The target was a zinc ribbon domain-containing protein from an unclassified Spiroplasma.

Target sequence: MSDGNKNYKKCQSCALAINNDKNRGTNEDGTLSAKYCWHCYKNGQFTQPNINCDEMQQISFSFFKKQHPIKAFFFRKSYFKAIAKLSRWMDKNK

Starting nanobody, numbered sequentially along the chain: EVQLVESGGGLVQAGGSLRLFCAASGFTLDFYAMAWLRQAPGKRREWVALIRIFGGTEYADSVKDRFTISRDNAKNTVSLQMNSLKPEDTAIYFCARDNRRGYDLWGQGTQVTVSS

Structure prediction before any mutation:
């Protein structure tokens, strides 16, 4: 599955690093997700299907801030933009 | 040193409610999925609920719609709101840190007793 099976380095919902397979979520058939982490995606479904991009930006940034407080202080705006560009949120939800 | 301490257990009448708390120390709760499990007398420990780092939740079928797991990362706690309690919910309730492959840290447990 060369062309249609893209291995993302970051979760396309929350930006958590997923280049380590232990962080990947699962598809409906039990195989590892190419796109999403195990906190966001299980058995082919989002664990929080009704969350919106703004809410995910806030939650994901709070996690980032606790891990990287100095970077978070300087890069909040860039971080929010990066979340909005993840494929889960790339649609007409303005 | 890392530890989890459960509290809030007690005796409650069937149909009643109880809220359990799990306090983490020595590590930052934010970065871990957390679970509640329970063990009834003479039975094996069973999974009850899970909360992931961004708030996604899962419940065992036996407690779905009656129990609510939540986390308060500012207080470094996880809680379990238990409503519509039944005698079969009587157990020692444990908080555990989930690393996806298993539970690598456990509390000592808190007793919940539901009388009929």
């Amino acid at each position: 599955m060369s062309d249609g099976n893209k291995n993302y380095k970051k979760c396309q919902s929350c930006a958590l690093a997923i280049n380590n397979d232990k962080n990947r979520g699962t598809n409906e058939d039990g195989t590892l997700s190419a796109k999403y982490c195990w906190h966001c995606y299980k058995n082919g479904q989002f664990t929080q299907p009704n969350i919106n991009c703004d809410e995910m930006q806030q939650i994901s940034f709070s996690f980032f801030k606790k891990q990287h407080p100095i970077k978070a202080f300087f890069f909040r705006k860039s971080y929010f933009k990066a979340i909005a560009k993840l494929s889960r949120w790339m649609d007409k939800n303005k | 040193e890392v530890q989890l301490v459960e509290s809030g257990g007690g005796l409650v009448q069937a149909g009643g409610s109880l809220r359990l708390f799990c306090a983490a120390s020595g590590f930052t709760l934010d970065f871990y999925a957390m679970a509640w499990l329970r063990q009834a007398p003479g039975k094996r420990r069973e999974w009850v609920a899970l909360i992931r780092i961004f708030g996604g939740t899962e419940y065992a079928d036996s407690v779905k719609d009656r129990f609510t797991i939540s986390r308060d990362n500012a207080k470094n706690t996880v809680s379990l709101q238990m409503n519509s309690l039944k005698p079969e919910d009587t157990a020692i309730y444990f908080c555990a840190r989930d690393n996806r492959r298993g539970y690598d840290l456990w509390g000592q447990g808190t007793q919940v007793t539901v009388s009929s």

Every structure and every effect on binding described here came from computation, not from experiment.

## Variant 1: Arg100Met

We begin in the binder's CDR3, with Arg100Met. The starting design had no reliable pose on the target, so Arg100 had no known partners. Swapped in, methionine left predicted binding about the same. The pose stayed uncertain, and the starting design remained our reference, the best design so far.

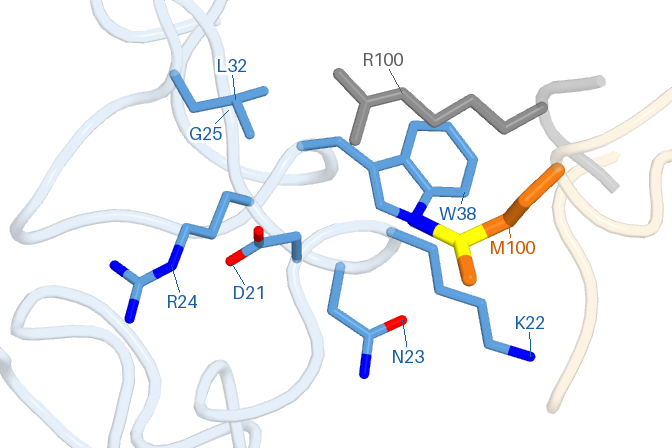
Arg100Met near the target's Lys22, Arg24 and Trp38, with the old side chain gray, the new one orange and target residues blue. In every panel, a dashed line is a polar contact in that particular model; some don't hold up in repeat predictions, and the text doesn't count them.

## Variant 2: Phe31Gly

Phe31Gly removed an aromatic ring from CDR1, again with no dependable contacts to go on. The modelled complex appeared less stable than the reference, and the substitution was dropped. Losing a hydrophobic surface or loosening the loop might have been responsible, but neither design had a pose firm enough to tell.

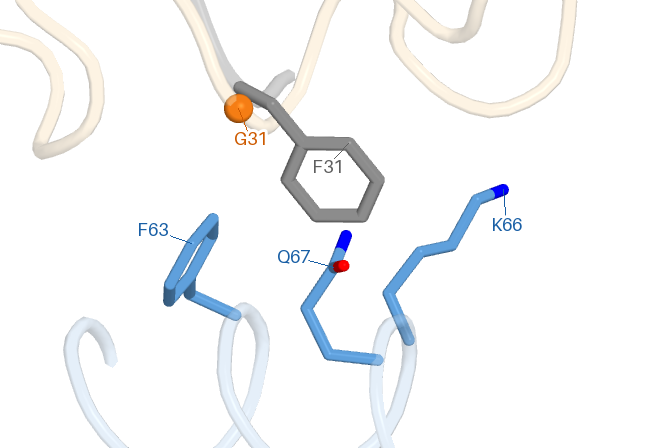
Phe31Gly with the target's Phe63, Lys66 and Gln67.

## Variant 3: Arg100Asn

Arg100Asn put a short, neutral amide in place of that same unplaced CDR3 arginine. This variant showed improved predicted binding and became the reference. Now there was a pose to read: Asn100 hydrogen-bonded to the backbone of the target's Lys22 and rested against its Trp38. Methionine had also removed the charge, without benefit, so the gain probably came from a compact side chain able to make that hydrogen bond.

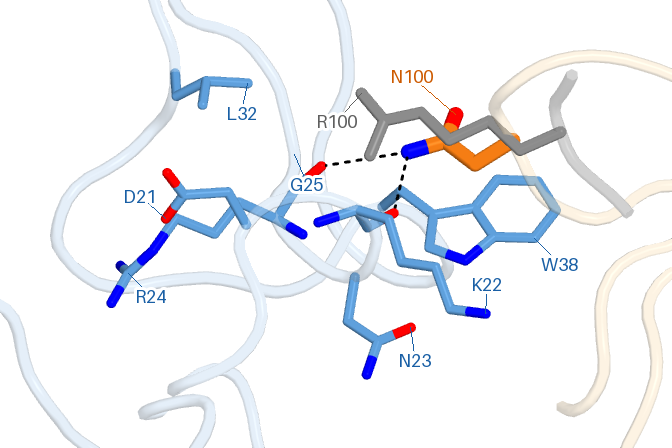
Arg100Asn with the target's Lys22, Arg24, Trp38 and their neighbors.

## Variant 4: Glu58Met

Over in CDR2, Glu58Met replaced a glutamate that formed a salt bridge with the target's Lys42. Per the model, it probably lowered affinity a great deal, and it was not kept. No trustworthy pose remained. The binder's Arg52 also lay close to that lysine, so the glutamate may have been offsetting two neighboring positive charges.

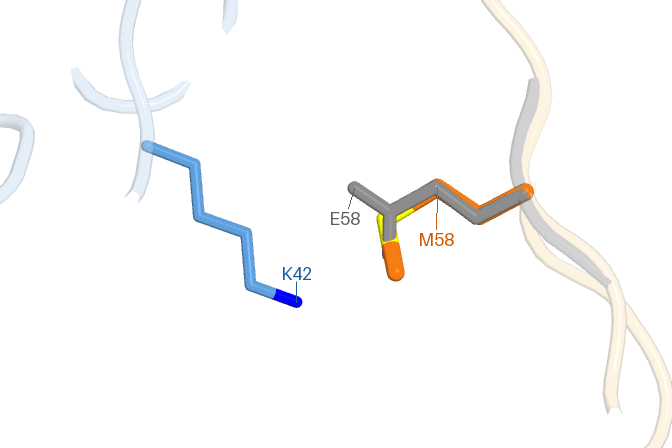
Glu58Met, laid onto the earlier design's pose, with the target's Lys42.

## Variant 5: Asp30Val

Asp30Val changed a CDR1 residue that lay against the target's Phe63 and Lys66, making a salt bridge with the lysine. With valine there, the binder was predicted to be an essentially unchanged partner, and the reference stood. Val30 still leaned on Lys66, although the salt bridge and Phe63 contact went, as did a contact between the binder's Phe54 and the target's His39. Apparently this salt bridge was dispensable here.

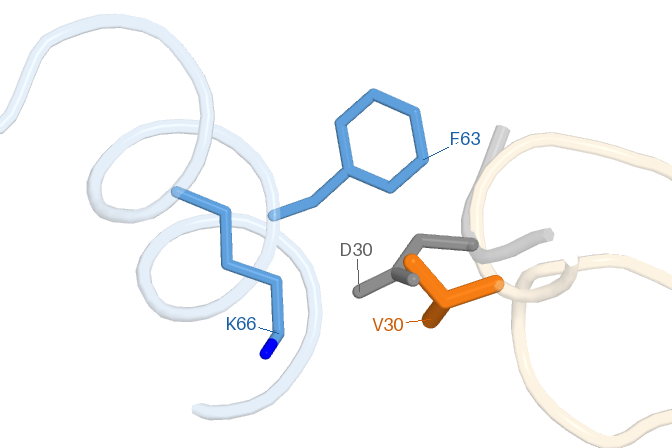
Asp30Val with the target's Phe63 and Lys66.

## Variant 6: Arg52Tyr + Phe54Leu + Glu58Met + Asn99Thr

Here Arg52Tyr + Phe54Leu + Glu58Met in CDR2 came together with Asn99Thr in CDR3. Arg52 had hydrogen-bonded to the backbone of the target's Trp38 and touched His39 and Thr47, close to the like charge of Lys42. Phe54 had contacted the target's Cys14, His39, Cys40, Ile59 and Phe63, with a backbone hydrogen bond to Gln48. Glu58 had paired with Lys42, and Asn99 had grazed Trp38.

Swapped into the reference, the set boosted predicted binding, and all four were carried forward. Tyr52 lay against the target's Trp38, His39 and Thr47, Leu54 kept Cys14, Ile59 and Phe63, Met58 met Thr47, and Thr99 still only grazed Trp38. The binder's Asp30 lost touch with Phe63. No single substitution could be credited, but notice that Met58, so costly alone, was tolerated, perhaps because Arg52's charge had left too.

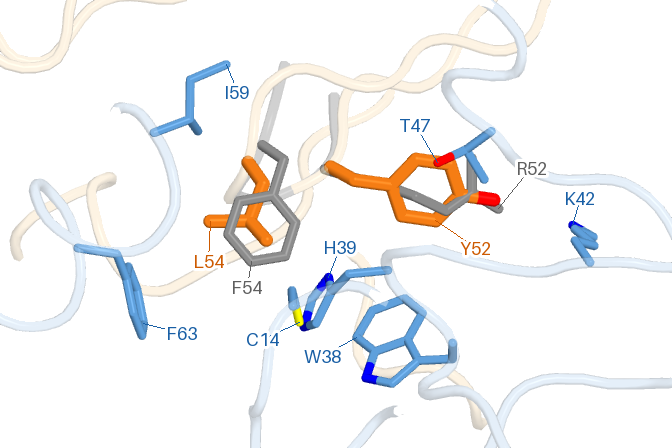
Phe54Leu and Arg52Tyr with the target's Cys14, Trp38, His39, Lys42, Thr47, Ile59 and Phe63.

## Variant 7: Tyr52Arg

Tyr52Arg restored the original arginine where tyrosine had covered the target's Trp38, His39 and Thr47. The modelled complex appeared far less stable, so tyrosine stayed. The pose became unreliable, as it had the previous time Arg52 was paired with Met58. Arginine probably brought back repulsion from the target's Lys42, with no glutamate to soften it, while giving up the ring's packing.

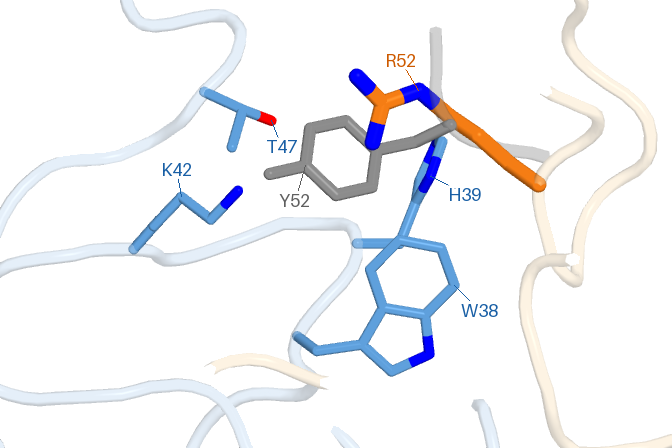
Tyr52Arg with the target's Trp38, His39, Lys42 and Thr47.

## Variant 8: Asp30Glu

Asp30Glu lengthened the acid that touched the target's Lys66 and formed a salt bridge with it. The variant showed about the same predicted binding and was not adopted. Glu30 kept both interactions, and the binder's Met58 picked up a contact with the target's Lys42. A flexible lysine could presumably accommodate either length of acid.

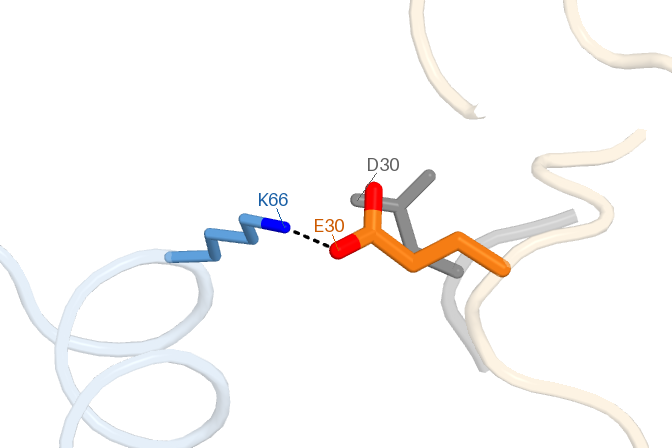
Asp30Glu with the target's Lys66.

## Variant 9: Gly55Ile

Gly55Ile added a branched side chain to CDR2, where glycine just brushed the target's Gln48. By the model's estimate, affinity fell sharply, and glycine was retained. There was no credible pose to inspect. Isoleucine may have been too bulky, or the loop may have needed backbone angles that glycine adopts easily.

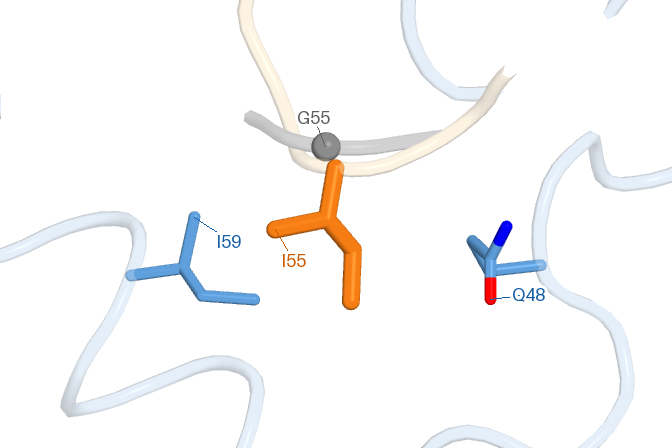
Gly55Ile with the target's Gln48 and Ile59.

## Variant 10: Tyr52Phe

Tyr52Phe took only the hydroxyl off the ring lying on the target's Trp38, His39 and Thr47. This made the binder a tighter predicted partner, and it became the reference. Phe52 kept all three contacts, while the binder's Met58 gained one with the target's Lys42. That contact had appeared with Asp30Glu without benefit, so it hardly explained the gain. Possibly the hydroxyl had been partly buried without a hydrogen-bonding partner.

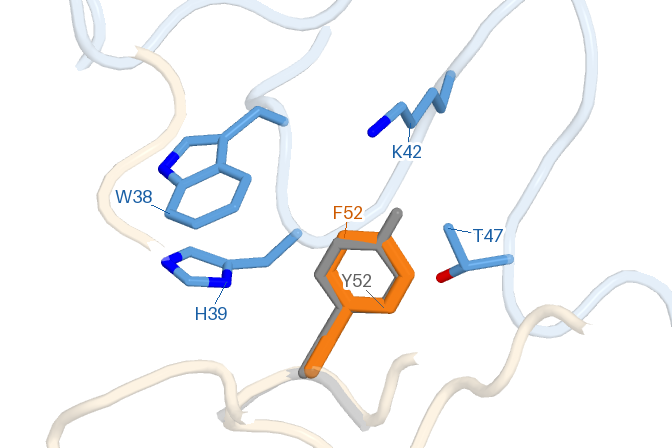
Tyr52Phe with the target's Trp38, His39, Lys42 and Thr47.

## Variant 11: Leu29Ile + Phe52Arg + Leu54Phe + Thr99Asn

Leu29Ile + Phe52Arg + Leu54Phe + Thr99Asn reached into all three CDRs. Leu29 had no steady target contact, Phe52 covered the target's Trp38, His39 and Thr47, and Thr99 skimmed Trp38. Leu54 sat against Cys14, Ile59 and Phe63, its backbone hydrogen-bonded to Gln48.

Introduced together, they severely impaired predicted binding, and none was kept. The binder no longer had a well-defined placement. Arg52 was the natural suspect, given Tyr52Arg, though the other three could have contributed.

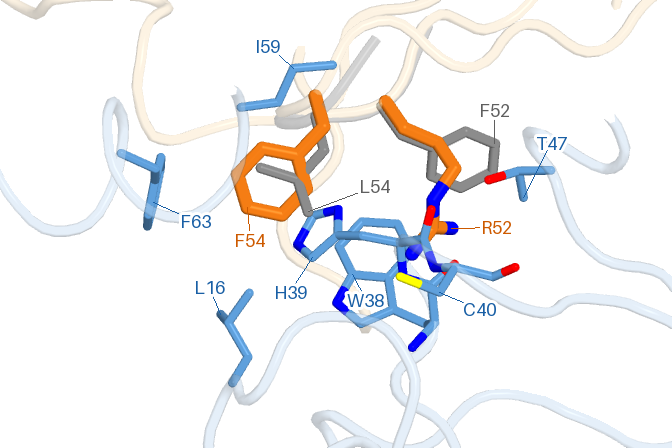
Leu54Phe and Phe52Arg, laid onto the earlier design's pose, with target residues including Trp38, His39, Thr47, Ile59 and Phe63.

## Variant 12: Arg101Ile

Back in CDR3, Arg101Ile replaced an arginine resting against the target's Lys22. The modelled complex appeared about as stable as the reference, which stayed in place. Ile101 made only glancing contact with the lysine. Either the original contact was worth little, or losing it was balanced by removing a positive charge beside another.

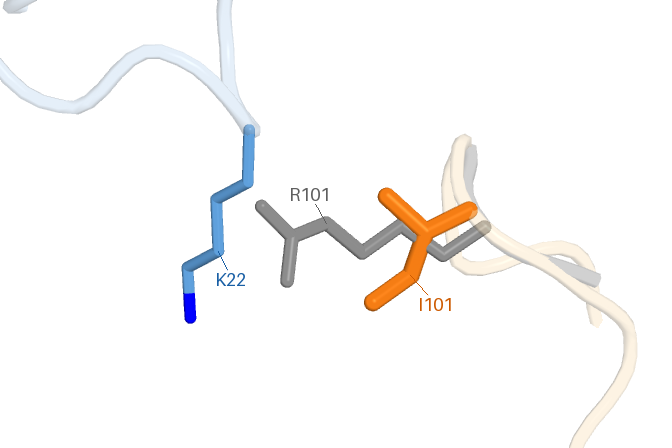
Arg101Ile with the target's Lys22.

## Variant 13: Arg101Thr

Arg101Thr put a small polar residue at the same contact with the target's Lys22. Predicted binding was essentially unchanged, and arginine remained. Threonine, like isoleucine, scarcely reached the lysine. With charged, hydrophobic and polar side chains all faring alike, this position seemed to carry little of the interface.

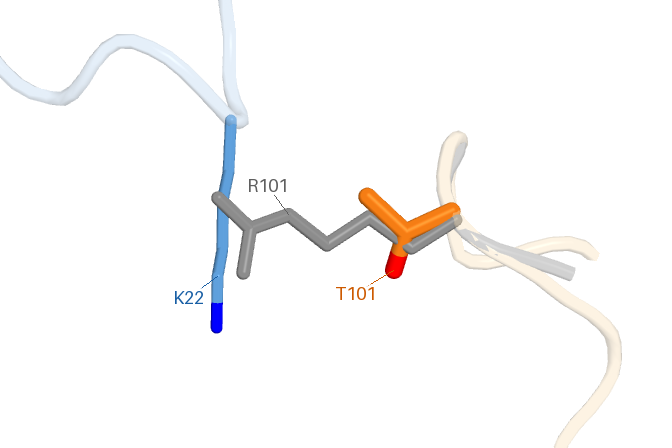
Arg101Thr with the target's Lys22.

## Variant 14: Asp30Asn

Asp30Asn kept the shape but removed the charge of the aspartate that touched and paired with the target's Lys66. Per the model, this probably lowered affinity, so it was set aside. Asn30 lost Lys66 altogether and only brushed the target's Phe63. Remember that valine, in an earlier reference, had lost the salt bridge at no evident cost while still touching Lys66. Keeping some contact with that lysine may therefore have mattered more than charge itself.

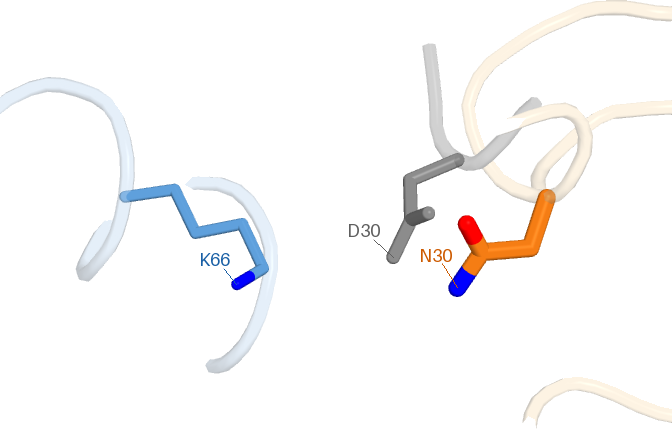
Asp30Asn with the target's Lys66.

## Variant 15: Phe52Gly

Phe52Gly stripped away the side chain that covered the target's Trp38, His39 and Thr47. The binder became a far looser predicted partner, and phenylalanine stayed. The pose could no longer be trusted. Glycine brought no charge, so avoiding repulsion was evidently not enough: the ring itself probably supplied important packing, and may have steadied the loop.

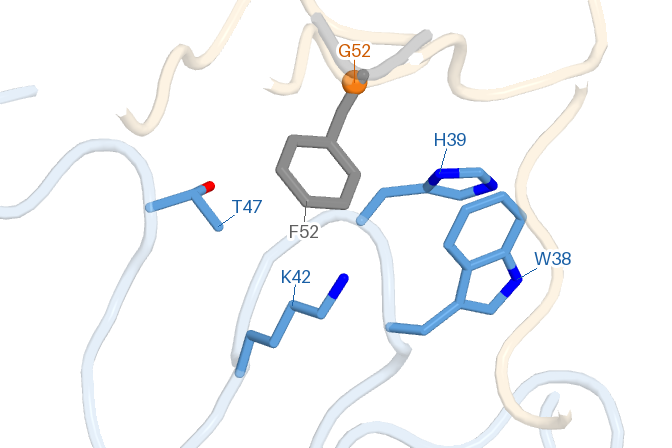
Phe52Gly with the target's Trp38, His39, Lys42 and Thr47.

## Variant 16: Leu50Glu

Leu50Glu placed an acid at the start of CDR2, where leucine had only lightly touched the target's Lys42. Swapped into the reference, it boosted predicted binding and was carried forward. Glu50 formed a salt bridge with Lys42, and the binder's Ile53 gained a backbone hydrogen bond to the target's His39. That lysine had lacked an acidic partner since Glu58 was replaced, and supplying one from a new position was the likely benefit.

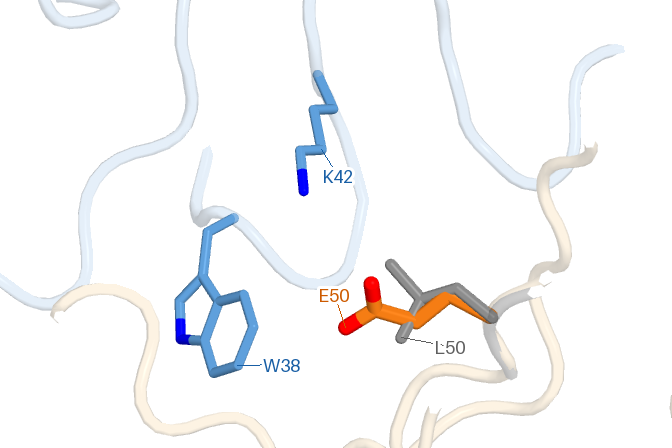
Leu50Glu with the target's Trp38 and Lys42.

## Variant 17: Asp30Glu

Asp30Glu returned in this newer background, where aspartate still touched the target's Lys66 and made its salt bridge. The modelled complex appeared about as stable as the reference, so aspartate was kept. Glutamate preserved both interactions, again suggesting that the two acids were interchangeable here.

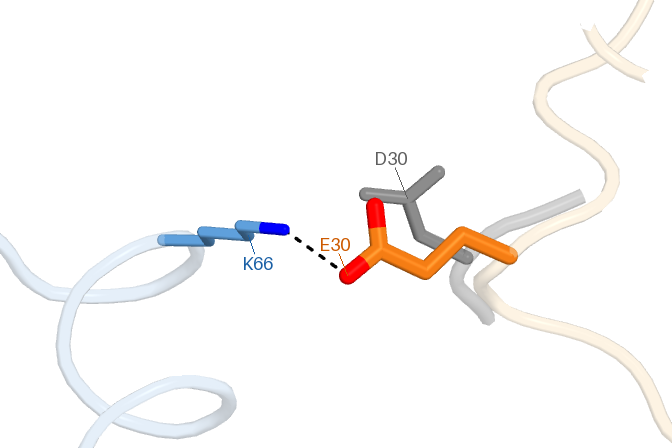
Asp30Glu with the target's Lys66.

## Variant 18: Ala33Pro + Phe52Met + Gly56His + Arg101Leu

Ala33Pro + Phe52Met + Gly56His + Arg101Leu altered all three CDRs. Ala33 had sat against the target's Trp38, and Phe52 against Trp38, His39 and Thr47. Gly56 had skimmed Thr47 and Gln48, while Arg101 had rested on Lys22.

The variant showed greatly reduced predicted binding and was discarded. With no dependable pose, the cause could not be assigned. Proline might have distorted CDR1, methionine lacked the flat ring, and histidine might have crowded CDR2. Position 101, tolerant earlier, seemed the least likely culprit.

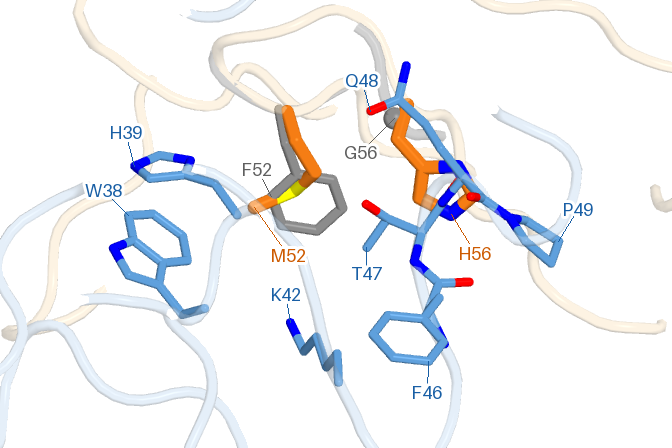
Phe52Met and Gly56His, laid onto the earlier design's pose, with target residues including Trp38, His39, Thr47 and Gln48.

## Variant 19: Thr57Val

Thr57Val exchanged a hydroxyl for a methyl group in a CDR2 residue whose backbone hydrogen-bonded to the backbone of the target's Thr47. According to the model, affinity probably did not change, and the reference stood. Val57 kept the bond, as one might expect for an interaction that did not use the side chain.

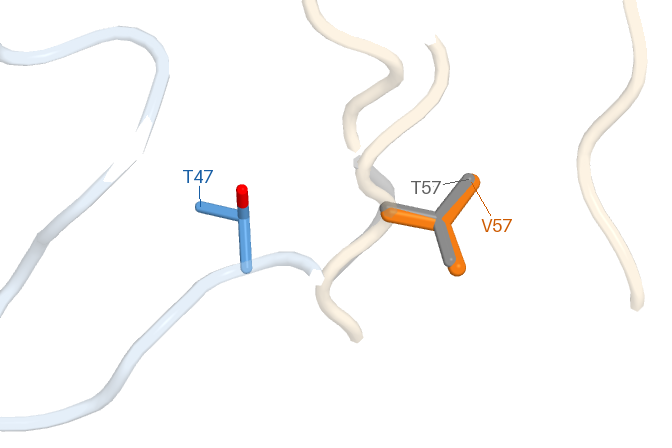
Thr57Val with the target's Thr47.

## What the predictions favored

The best design overall was variant 16, carrying Leu50Glu + Arg52Phe + Phe54Leu + Glu58Met + Asn99Thr + Arg100Asn. It had a well-defined modelled interface and far better predicted binding than the start.

Final sequence: EVQLVESGGGLVQAGGSLRLFCAASGFTLDFYAMAWLRQAPGKRREWVAEIFILGGTMYADSVKDRFTISRDNAKNTVSLQMNSLKPEDTAIYFCARDTNRGYDLWGQGTQVTVSS

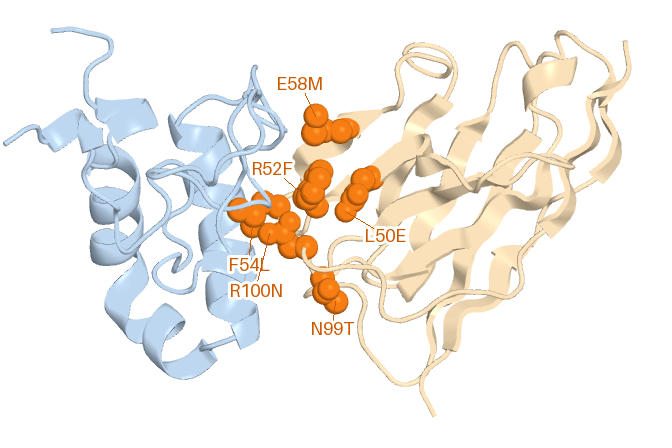
The whole final complex, with the target pale blue, the binder pale orange and side chains that differ from the start as orange spheres.

So what did this target want? Above all, the predictions favored an aromatic ring at binder position 52, phenylalanine ahead of tyrosine, over the target's Trp38, His39 and Thr47. They favored an acid facing the target's Lys42, supplied in the end by Glu50, and asparagine at binder position 100, which touched Trp38 and hydrogen-bonded to the target backbone at Lys22 and Arg24.

Around these, the binder's Phe31 lay on the target's Phe63, Lys66 and Gln67, and its Leu54 on Cys14, Ile59 and Phe63, although leucine was never tested alone. Backbone hydrogen bonds from binder residues 53, 54 and 57 tied CDR2 to the target's His39, Gln48 and Thr47. Binder position 30 did well with either acid against the target's Lys66, and had earlier accepted valine. Position 101 was permissive, and 57 took threonine or valine.

The things to avoid in the binder, by these predictions, were glycine at 31 or 52, asparagine at 30, a bulky residue such as isoleucine in place of Gly55, and arginine at 52 with no nearby acid to balance the target's Lys42.